Designing a minibinder against a Ruminococcus phosphohydrolase

A glycine in one of the target's helices, having no side chain, leaves an opening among its valine, tyrosine and leucine neighbours. The site around it is largely nonpolar, with charged residues along its edges. The target is the HD subdomain of a metal-dependent phosphohydrolase from Ruminococcus.

Target sequence: MERQYTQIDQVRALIDTIIKAIEDEETKRCAYVHLYGVGLMAAMIALKRGHSRRTAELAEIAGMLHDLLKYHDPTIADHAHEGAEFARRQVLDKLDCLTEEEKQLVYDGIYNHSDKHIKSTPFDEIIKDADVLQHSLRNPCEDYYYFDSRMQQLLDEIID

The starting binder has 64 residues and lays two helices across this site.

Starting sequence: MDEDYFEELLEFFYRYLDLFGGFFKGSLDKKEAEKENEEAPEEIEEYFKFFFKLFLKVLKNFLS

Predicted starting complex, target first:
């Protein structure tokens, strides 16, 4: 059984290479906590909503990639749109295990993730929900995420 | 359900908990240090306690 070469393992290896190159240790640690956290939460949200394993895998990938550019180059203002292109070039184009349609789905999730007040596709909504959830849980001092209606609706769904 | 994927997801989630816990503790320590020369708001520790309990509740619901 070939468990070491799943698409998830490939994405983690590529991300690790990029994050390891970050000189500031605080930024590096934040990147790991946020990106891996959103990946995990996106997968779990997808499963809780009854999506397939494949959709949950794609959501995990999108979550891990959604802010990769933000940590790699914080000087770029449009993290979501340019971030989708960065993730495509650095990761998605290297994944033989994804179809072009699946790569586009992941790309769109990254591209749209900052539009928290717009309702997008079910897949994109998973990524937005995971992002808000991870932000809210990892640092209580950023409590505006907790009071956002998206977070409150998500908690009502998850906890009950 | 594909038990292989779910099992791998859970195994990685356990590894993530150490990373998250360390980050969460560091955030609390930093906030307490910022209030070293001022009367610390009584809510700082209660606020962190509330969110940590929320994290555990979310995790329990994901794993059930």
């Amino acid at each position: 059984m070939e468990r070491q070469y799943t698409q998830i393992d490939q994405v983690r290896a590529l991300i690790d290479t990029i994050i390891k190159a970050i000189e500031d240790e605080e930024t590096k640690r934040c990147a790991y906590v946020h990106l891996y956290g959103v990946g995990l939460m996106a997968a779990m949200i997808a499963l809780k909503r009854g999506h397939s394993r494949r959709t949950a895998e794609l959501a995990e990938i999108a979550g891990m990639l959604h802010d990769l550019l933000k940590y790699h180059d914080p000087t770029i203002a449009d993290h979501a749109h340019e971030g989708a292109e960065f993730a495509r070039r650095q990761v998605l184009d290297k994944l033989d295990c994804l179809t072009e349609e699946e790569k586009q789905l992941v790309y769109d999730g990254i591209y749209n993730h900052s539009d928290k007040h717009i309702k997008s596709t079910p897949f994109d909504e998973i990524i937005k929900d995971a992002d808000v959830l991870q932000h809210s849980l990892r640092n209580p001092c950023e409590d505006y995420y907790y009071f956002d209606s998206r977070m409150q609706q998500l908690l009502d769904e998850i906890i009950d | 359900m594909d038990e292989d994927y779910f099992e791998e997801l859970l195994e990685f989630f356990y590894r993530y908990l150490d990373l998250f816990g360390g980050f969460f503790k560091g955030s609390l320590d930093k906030k307490e240090a910022e209030k070293e020369n001022e009367e610390a708001p009584e809510e700082i520790e209660e606020y962190f306690k509330f969110f940590f309990k929320l994290f555990l509740k979310v995790l329990k619901n994901f794993l059930s």

All structures and outcomes here are computed by a structural model, so they are plausible predictions that no experiment has checked. Each design is made from, and compared with, the working design, meaning the best one so far.

1. The mutation Y16E replaces a tyrosine in the binder's first helix that lies against target V33, Y36, G37 and L40 and hydrogen bonds to Q134 and the V33 backbone. The design ranks far worse. The model cannot place the binder reliably, probably because glutamate removes the ring and brings a charge to a nonpolar patch.

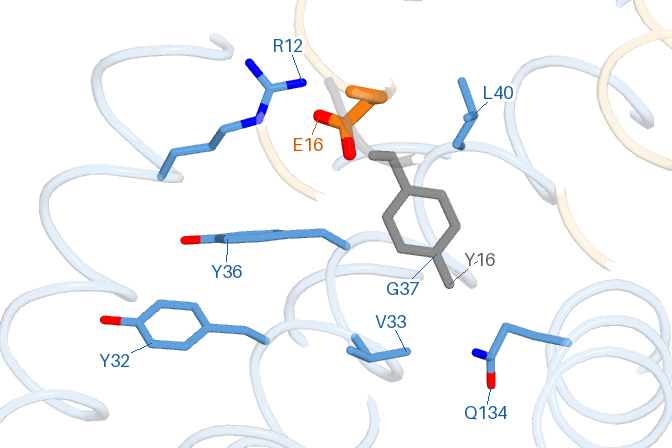
Binder mutation Y16E, with the old side chain in gray, the new one in orange, and target residues including V33, Y36, G37 and Q134 in blue. Here and below, any dashes link polar atoms that lie close in one sampled model; some don't hold up in repeat predictions, and the text doesn't count them.

2. Y5F and L9F alter the start of the first helix. Binder Y5 touches target R53, A56 and E57 and hydrogen bonds to E60, while binder L9 meets target A43 and M44. Together they rank far worse, and no dependable binding arrangement emerges. The missing hydroxyl or the new ring could be responsible, but their effects cannot be separated.

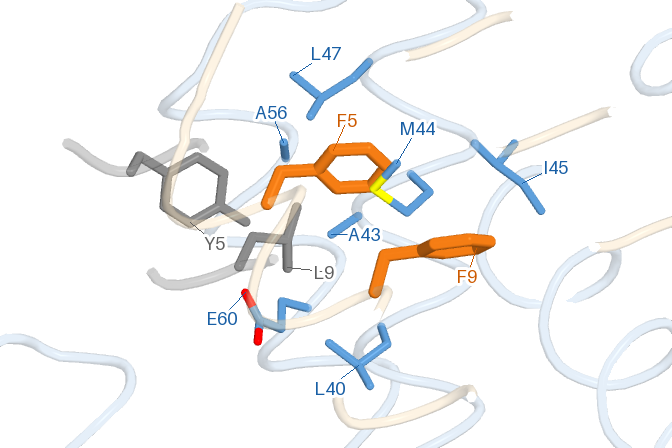
Y5F and L9F laid onto the earlier pose, near target A43, M44, A56 and E60.

3. E8R reverses the charge of a first-helix glutamate that forms a salt bridge with target R3. This ranks far worse. The arginine reaches the target's Y5 and pairs with its D9, but also sits near the positive R3. The binder shifts and its Y16 loses the hydrogen bond to target Q134, suggesting that local repulsion disturbs the wider interface.

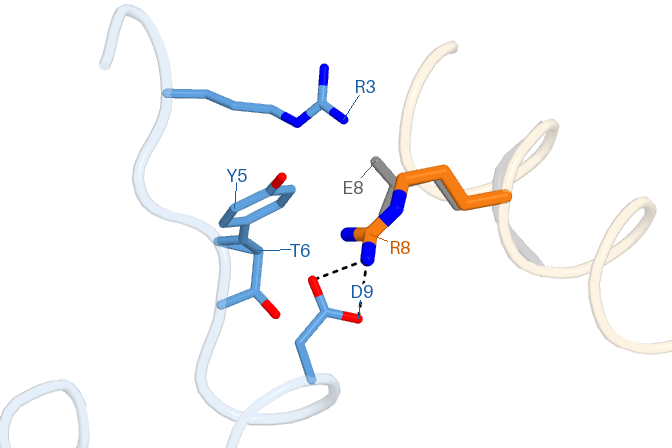
E8R beside target R3, Y5 and D9.

4. Near the end of the second helix, N61Y replaces an asparagine that touches target I158 and I159 and hydrogen bonds through its backbone to K48. The design ranks worse. Tyrosine keeps that bond and adds one to target E157, but leaves I159. Binder F51 and L54 also lose target Y146 and L155, respectively, which may outweigh the gains.

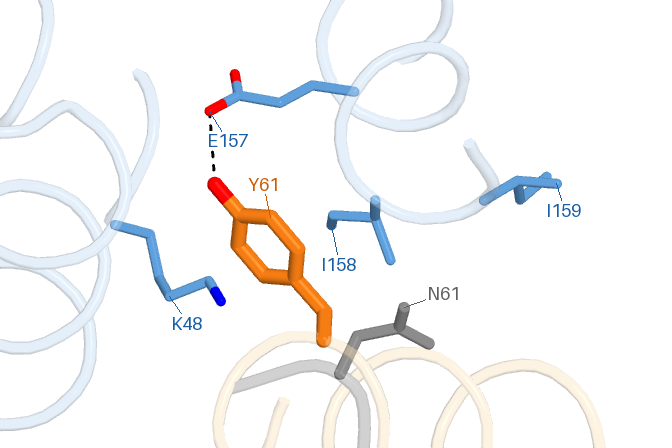
N61Y among target K48, E157, I158 and I159.

5. F13V, F20W and S27W come together in the first helix. Binder F13 rests on target L40, F20 on L137 and R138, and S27 only grazes R138 and N139. The combination ranks worse. V13 still meets target L40, W20 trades its packing for a hydrogen bond to the L137 backbone, and W27 reaches C141. Lost packing at position 20 is one possible cause.

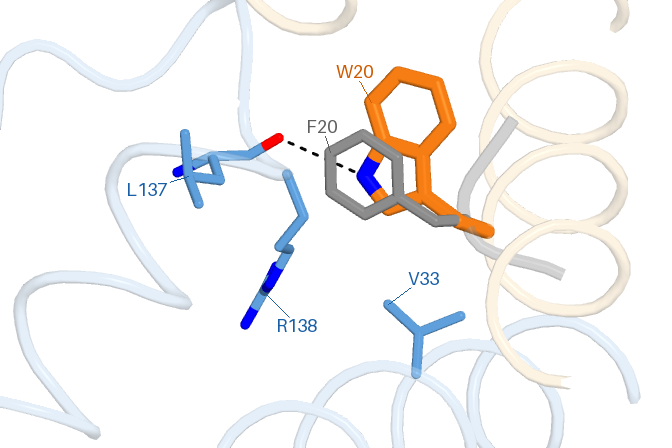
F20W with target V33, L137 and R138.

6. L54Y enlarges a second-helix leucine nestled among target L137, Y146 and L155. The result ranks far worse. The binder moves, and the tyrosine lies against target K48 and I158 instead. The original niche probably cannot accommodate a long ring with a polar tip.

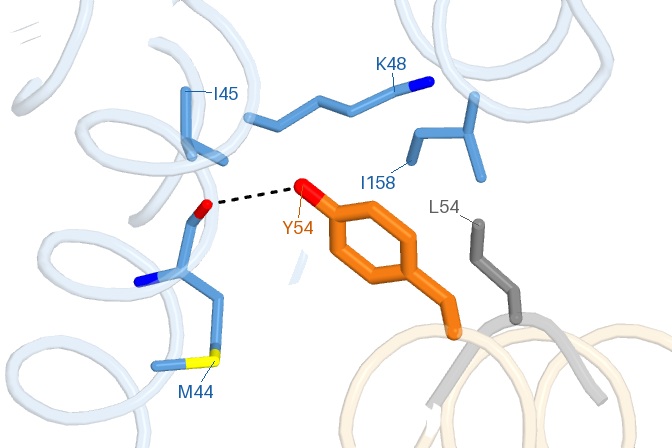
L54Y with the old binder laid onto the new pose, near target K48 and I158.

7. This design combines Y5E, E8L and F23R. Binder Y5 contacts target R53, A56, E57 and E60, E8 pairs with target R3, and F23 covers target C30, V33 and R138. It ranks far worse, with no trustworthy placement of the binder. Glutamate near acidic E57 and E60, or arginine near R138, could be repelled, and leucine cannot keep the salt bridge.

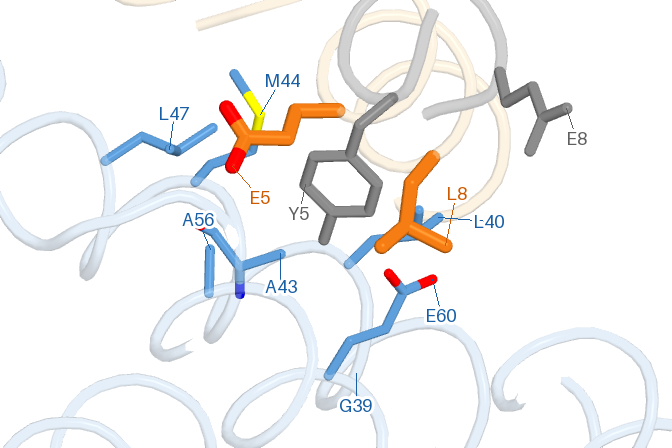
Y5E and E8L laid onto the earlier pose, near target L47, A56 and E60.

8. S27E and F62L change both helices. Binder S27 brushes target R138 and N139, while F62 sits against target M44, I45, K48, L133 and I158. The pair ranks better and is carried into the working design. L62 retains M44, I45 and I158, and binder V58 and L63 gain contacts nearby. Since E27 merely approaches the like-charged target E26, a better fit around leucine seems the likelier explanation, though neither mutation is tested alone.

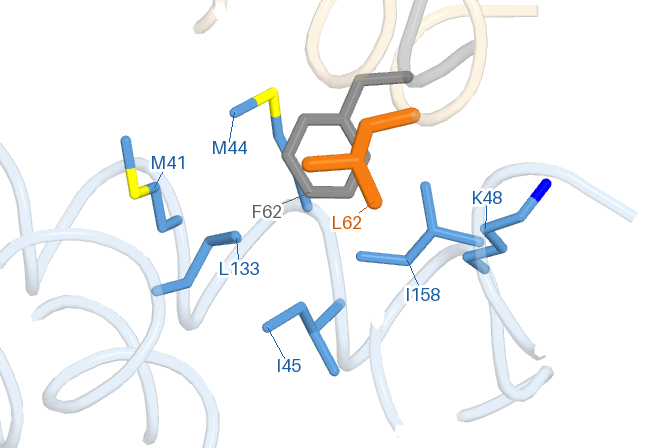
F62L among target M44, I45, K48, L133 and I158.

9. E11P puts proline in the first helix, replacing a glutamate paired with target R3. It ranks worse than the working design. Proline makes no lasting target contact, and binder L19 loses target Y32 and V33. Besides removing the salt bridge, proline lacks a backbone hydrogen bond donor and may distort the helix.

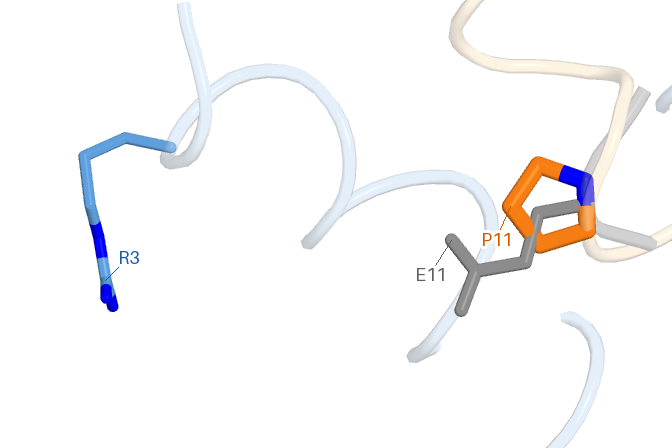
E11P beside target R3.

10. Y16F removes just the hydroxyl through which binder Y16 hydrogen bonds to target Q134 and the V33 backbone. The ranking is worse. The ring still lies against target V33, Y36, G37 and L40, so the comparison is unusually clean: the hydrogen bonds appear to add something that packing alone does not supply.

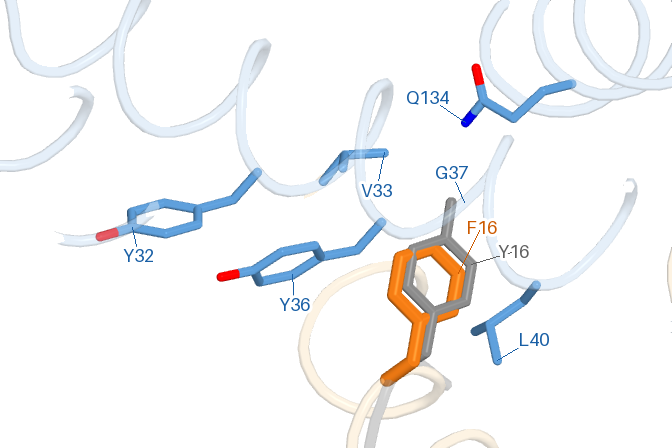
Y16F with target V33, Y36, G37, L40 and Q134.

11. In the second helix, Y47K replaces a tyrosine resting on P140 in a target loop. This design ranks better, and the mutation is kept. Lysine touches the same proline, so the contacts do not explain the gain, although a positive charge may suit the nearby target D143.

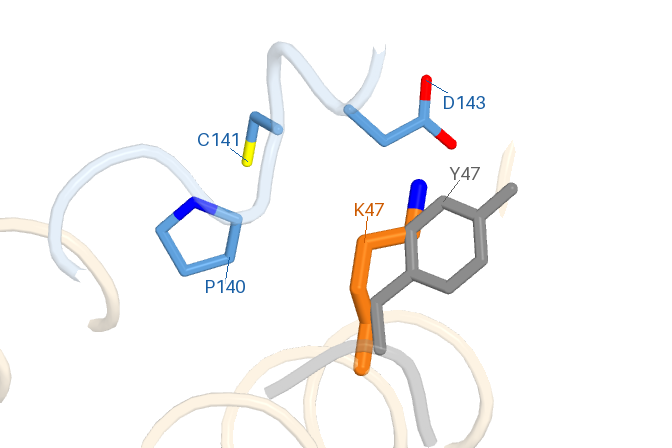
Y47K near target P140, C141 and D143.

12. F12K, F23D and F48Y replace three binder phenylalanines. F12 touches target R12 and Y36, F23 touches target R29, C30, V33 and R138, and F48 touches target P140 and C141. The design ranks better, so all three enter the working design. K12 forms a salt bridge with target E60, D23 pairs with target R29 and R138, and Y48 stays on P140. Binder E27 now pairs with R138 too. Complementary charge at the edges probably helps, but no single mutation can take the credit.

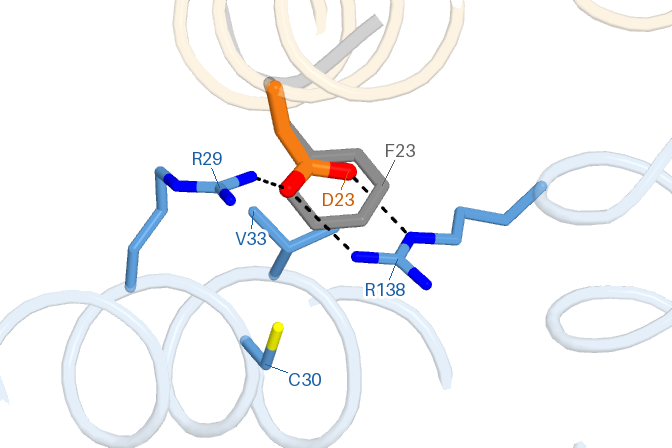
F23D with target R29, C30, V33 and R138.

13. K12R, E27K and K30V alter charged residues of the first helix. Binder K12 pairs with target E60, E27 with target R29 and R138, and K30 with target E26. This set ranks far worse. The new arginine keeps the E60 bridge but approaches the target's own R12, while K27 and V30 make no stable contact. Lost salt bridges and added repulsion are plausible causes.

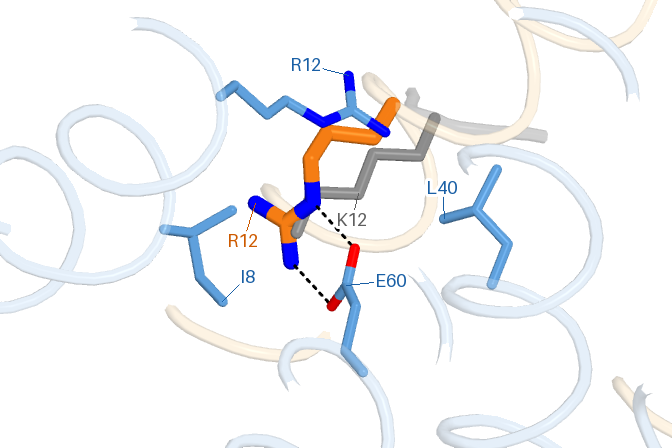
K12R among target I8, R12, L40 and E60.

14. F55V and V58W redistribute bulk along the second helix, where F55 meets target M41 and L137, and V58 meets target L133, L137 and I158. The exchange ranks far worse. V55 keeps only L137, while W58 lies against I45, K48 and I158 and loses L133 and L137. Size added at one position apparently cannot replace size removed at the other.

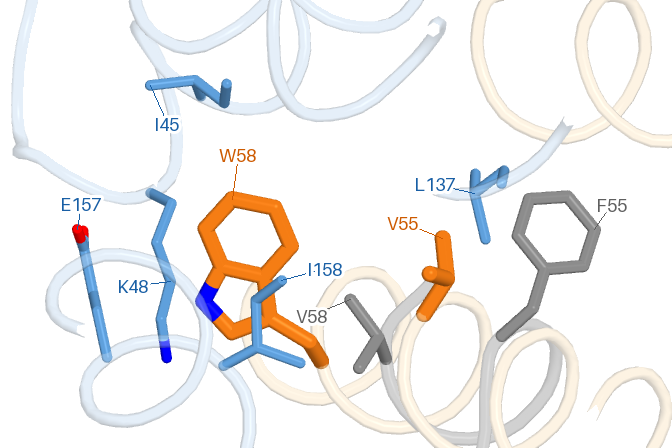
V58W and F55V with the old binder laid onto the new pose, near target I45, K48, L137 and I158.

15. L9Y, F13M and I44L change lightly engaged binder residues. L9 now only skims target L40, A43 and L47, F13 skims L40, and I44 has no regular partner. The design ranks about the same and is not adopted. Y9 settles against target L40, A43, M44 and L47, while M13 and L44 hardly reach the target. Binder D2 loses its salt bridge to target R53, perhaps offsetting the new packing.

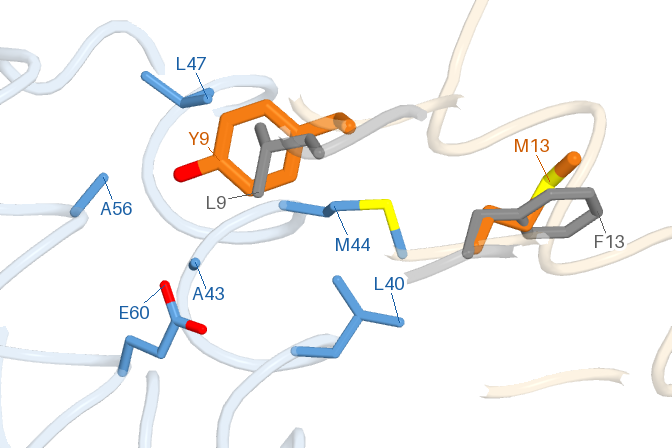
L9Y and F13M near target L40, A43, M44 and L47.

16. Here L9Y comes with Y5A and G22K. Binder Y5 lies against target L47, R53, A56 and E57, L9 makes glancing contacts, and G22 has no steady partner. The ranking is essentially unchanged, and the working design stays. A5 keeps only R53, Y9 packs as in the previous design, and K22 remains free. The ring gained at position 9 may compensate for the one lost at position 5.

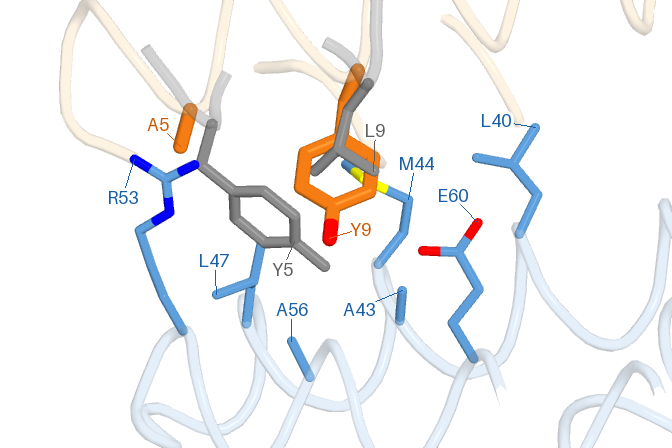
L9Y and Y5A near target L40, A43, M44, L47 and R53.

17. L62V shortens the binder leucine that touches target M44, I45 and I158. The design ranks worse. Valine reaches only M44, and binder V58 loses target L137. Valine is probably too short for this patch, and it also favors a helix less than leucine does.

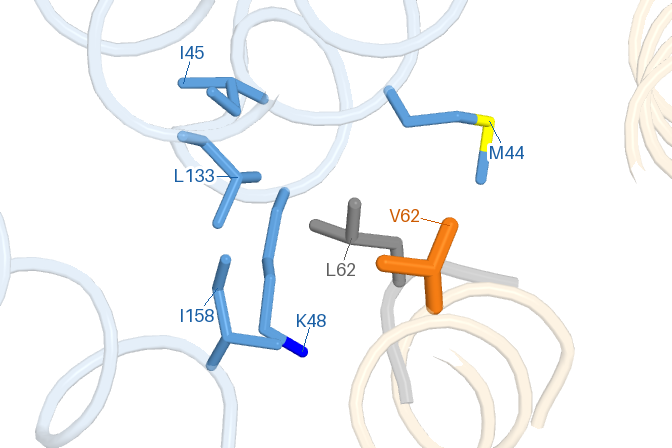
L62V among target M44, I45 and I158.

The best design overall is design 12, which ranks far better than the start and has a confidently predicted interface. It carries F12K, F23D, S27E, Y47K, F48Y and F62L.

Final sequence: MDEDYFEELLEKFYRYLDLFGGDFKGELDKKEAEKENEEAPEEIEEKYKFFFKLFLKVLKNLLS

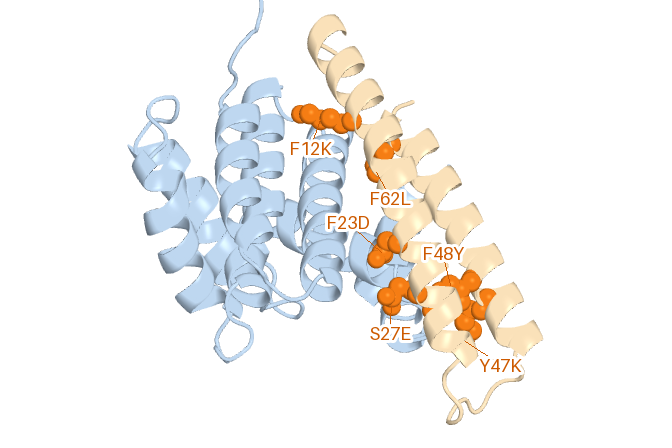
The final complex, with the target in pale blue, the binder in pale orange, and side chains that differ from the start as orange spheres.

The predictions favor a closely fitted nonpolar centre. Binder position 16 calls for tyrosine, with its ring over target G37 and its hydroxyl bonded to Q134 and the V33 backbone. Binder F20, F51, L54, F55 and V58 gather around target L137, and side-chain size appears to matter along the second helix. Leucine is preferred to tyrosine at 54 and to valine at 62, while the evidence for keeping F20, F55 and V58 comes from combined mutations.

At the edges, the predictions favor complementary charges, again mostly tested in groups: acidic residues at binder 23 and 27 facing target R29 and R138, glutamate at 8 near target arginines, and lysines at 12, 30 and 47 facing target E60, E26 and D143. Binder positions 5, 9 and 13 tolerate some combinations of changes but not others. The changes to avoid are reversing the paired charges, putting proline in the first helix, removing the ring or hydroxyl of Y16, and adding large aromatic side chains along the contact face from position 54 to 61.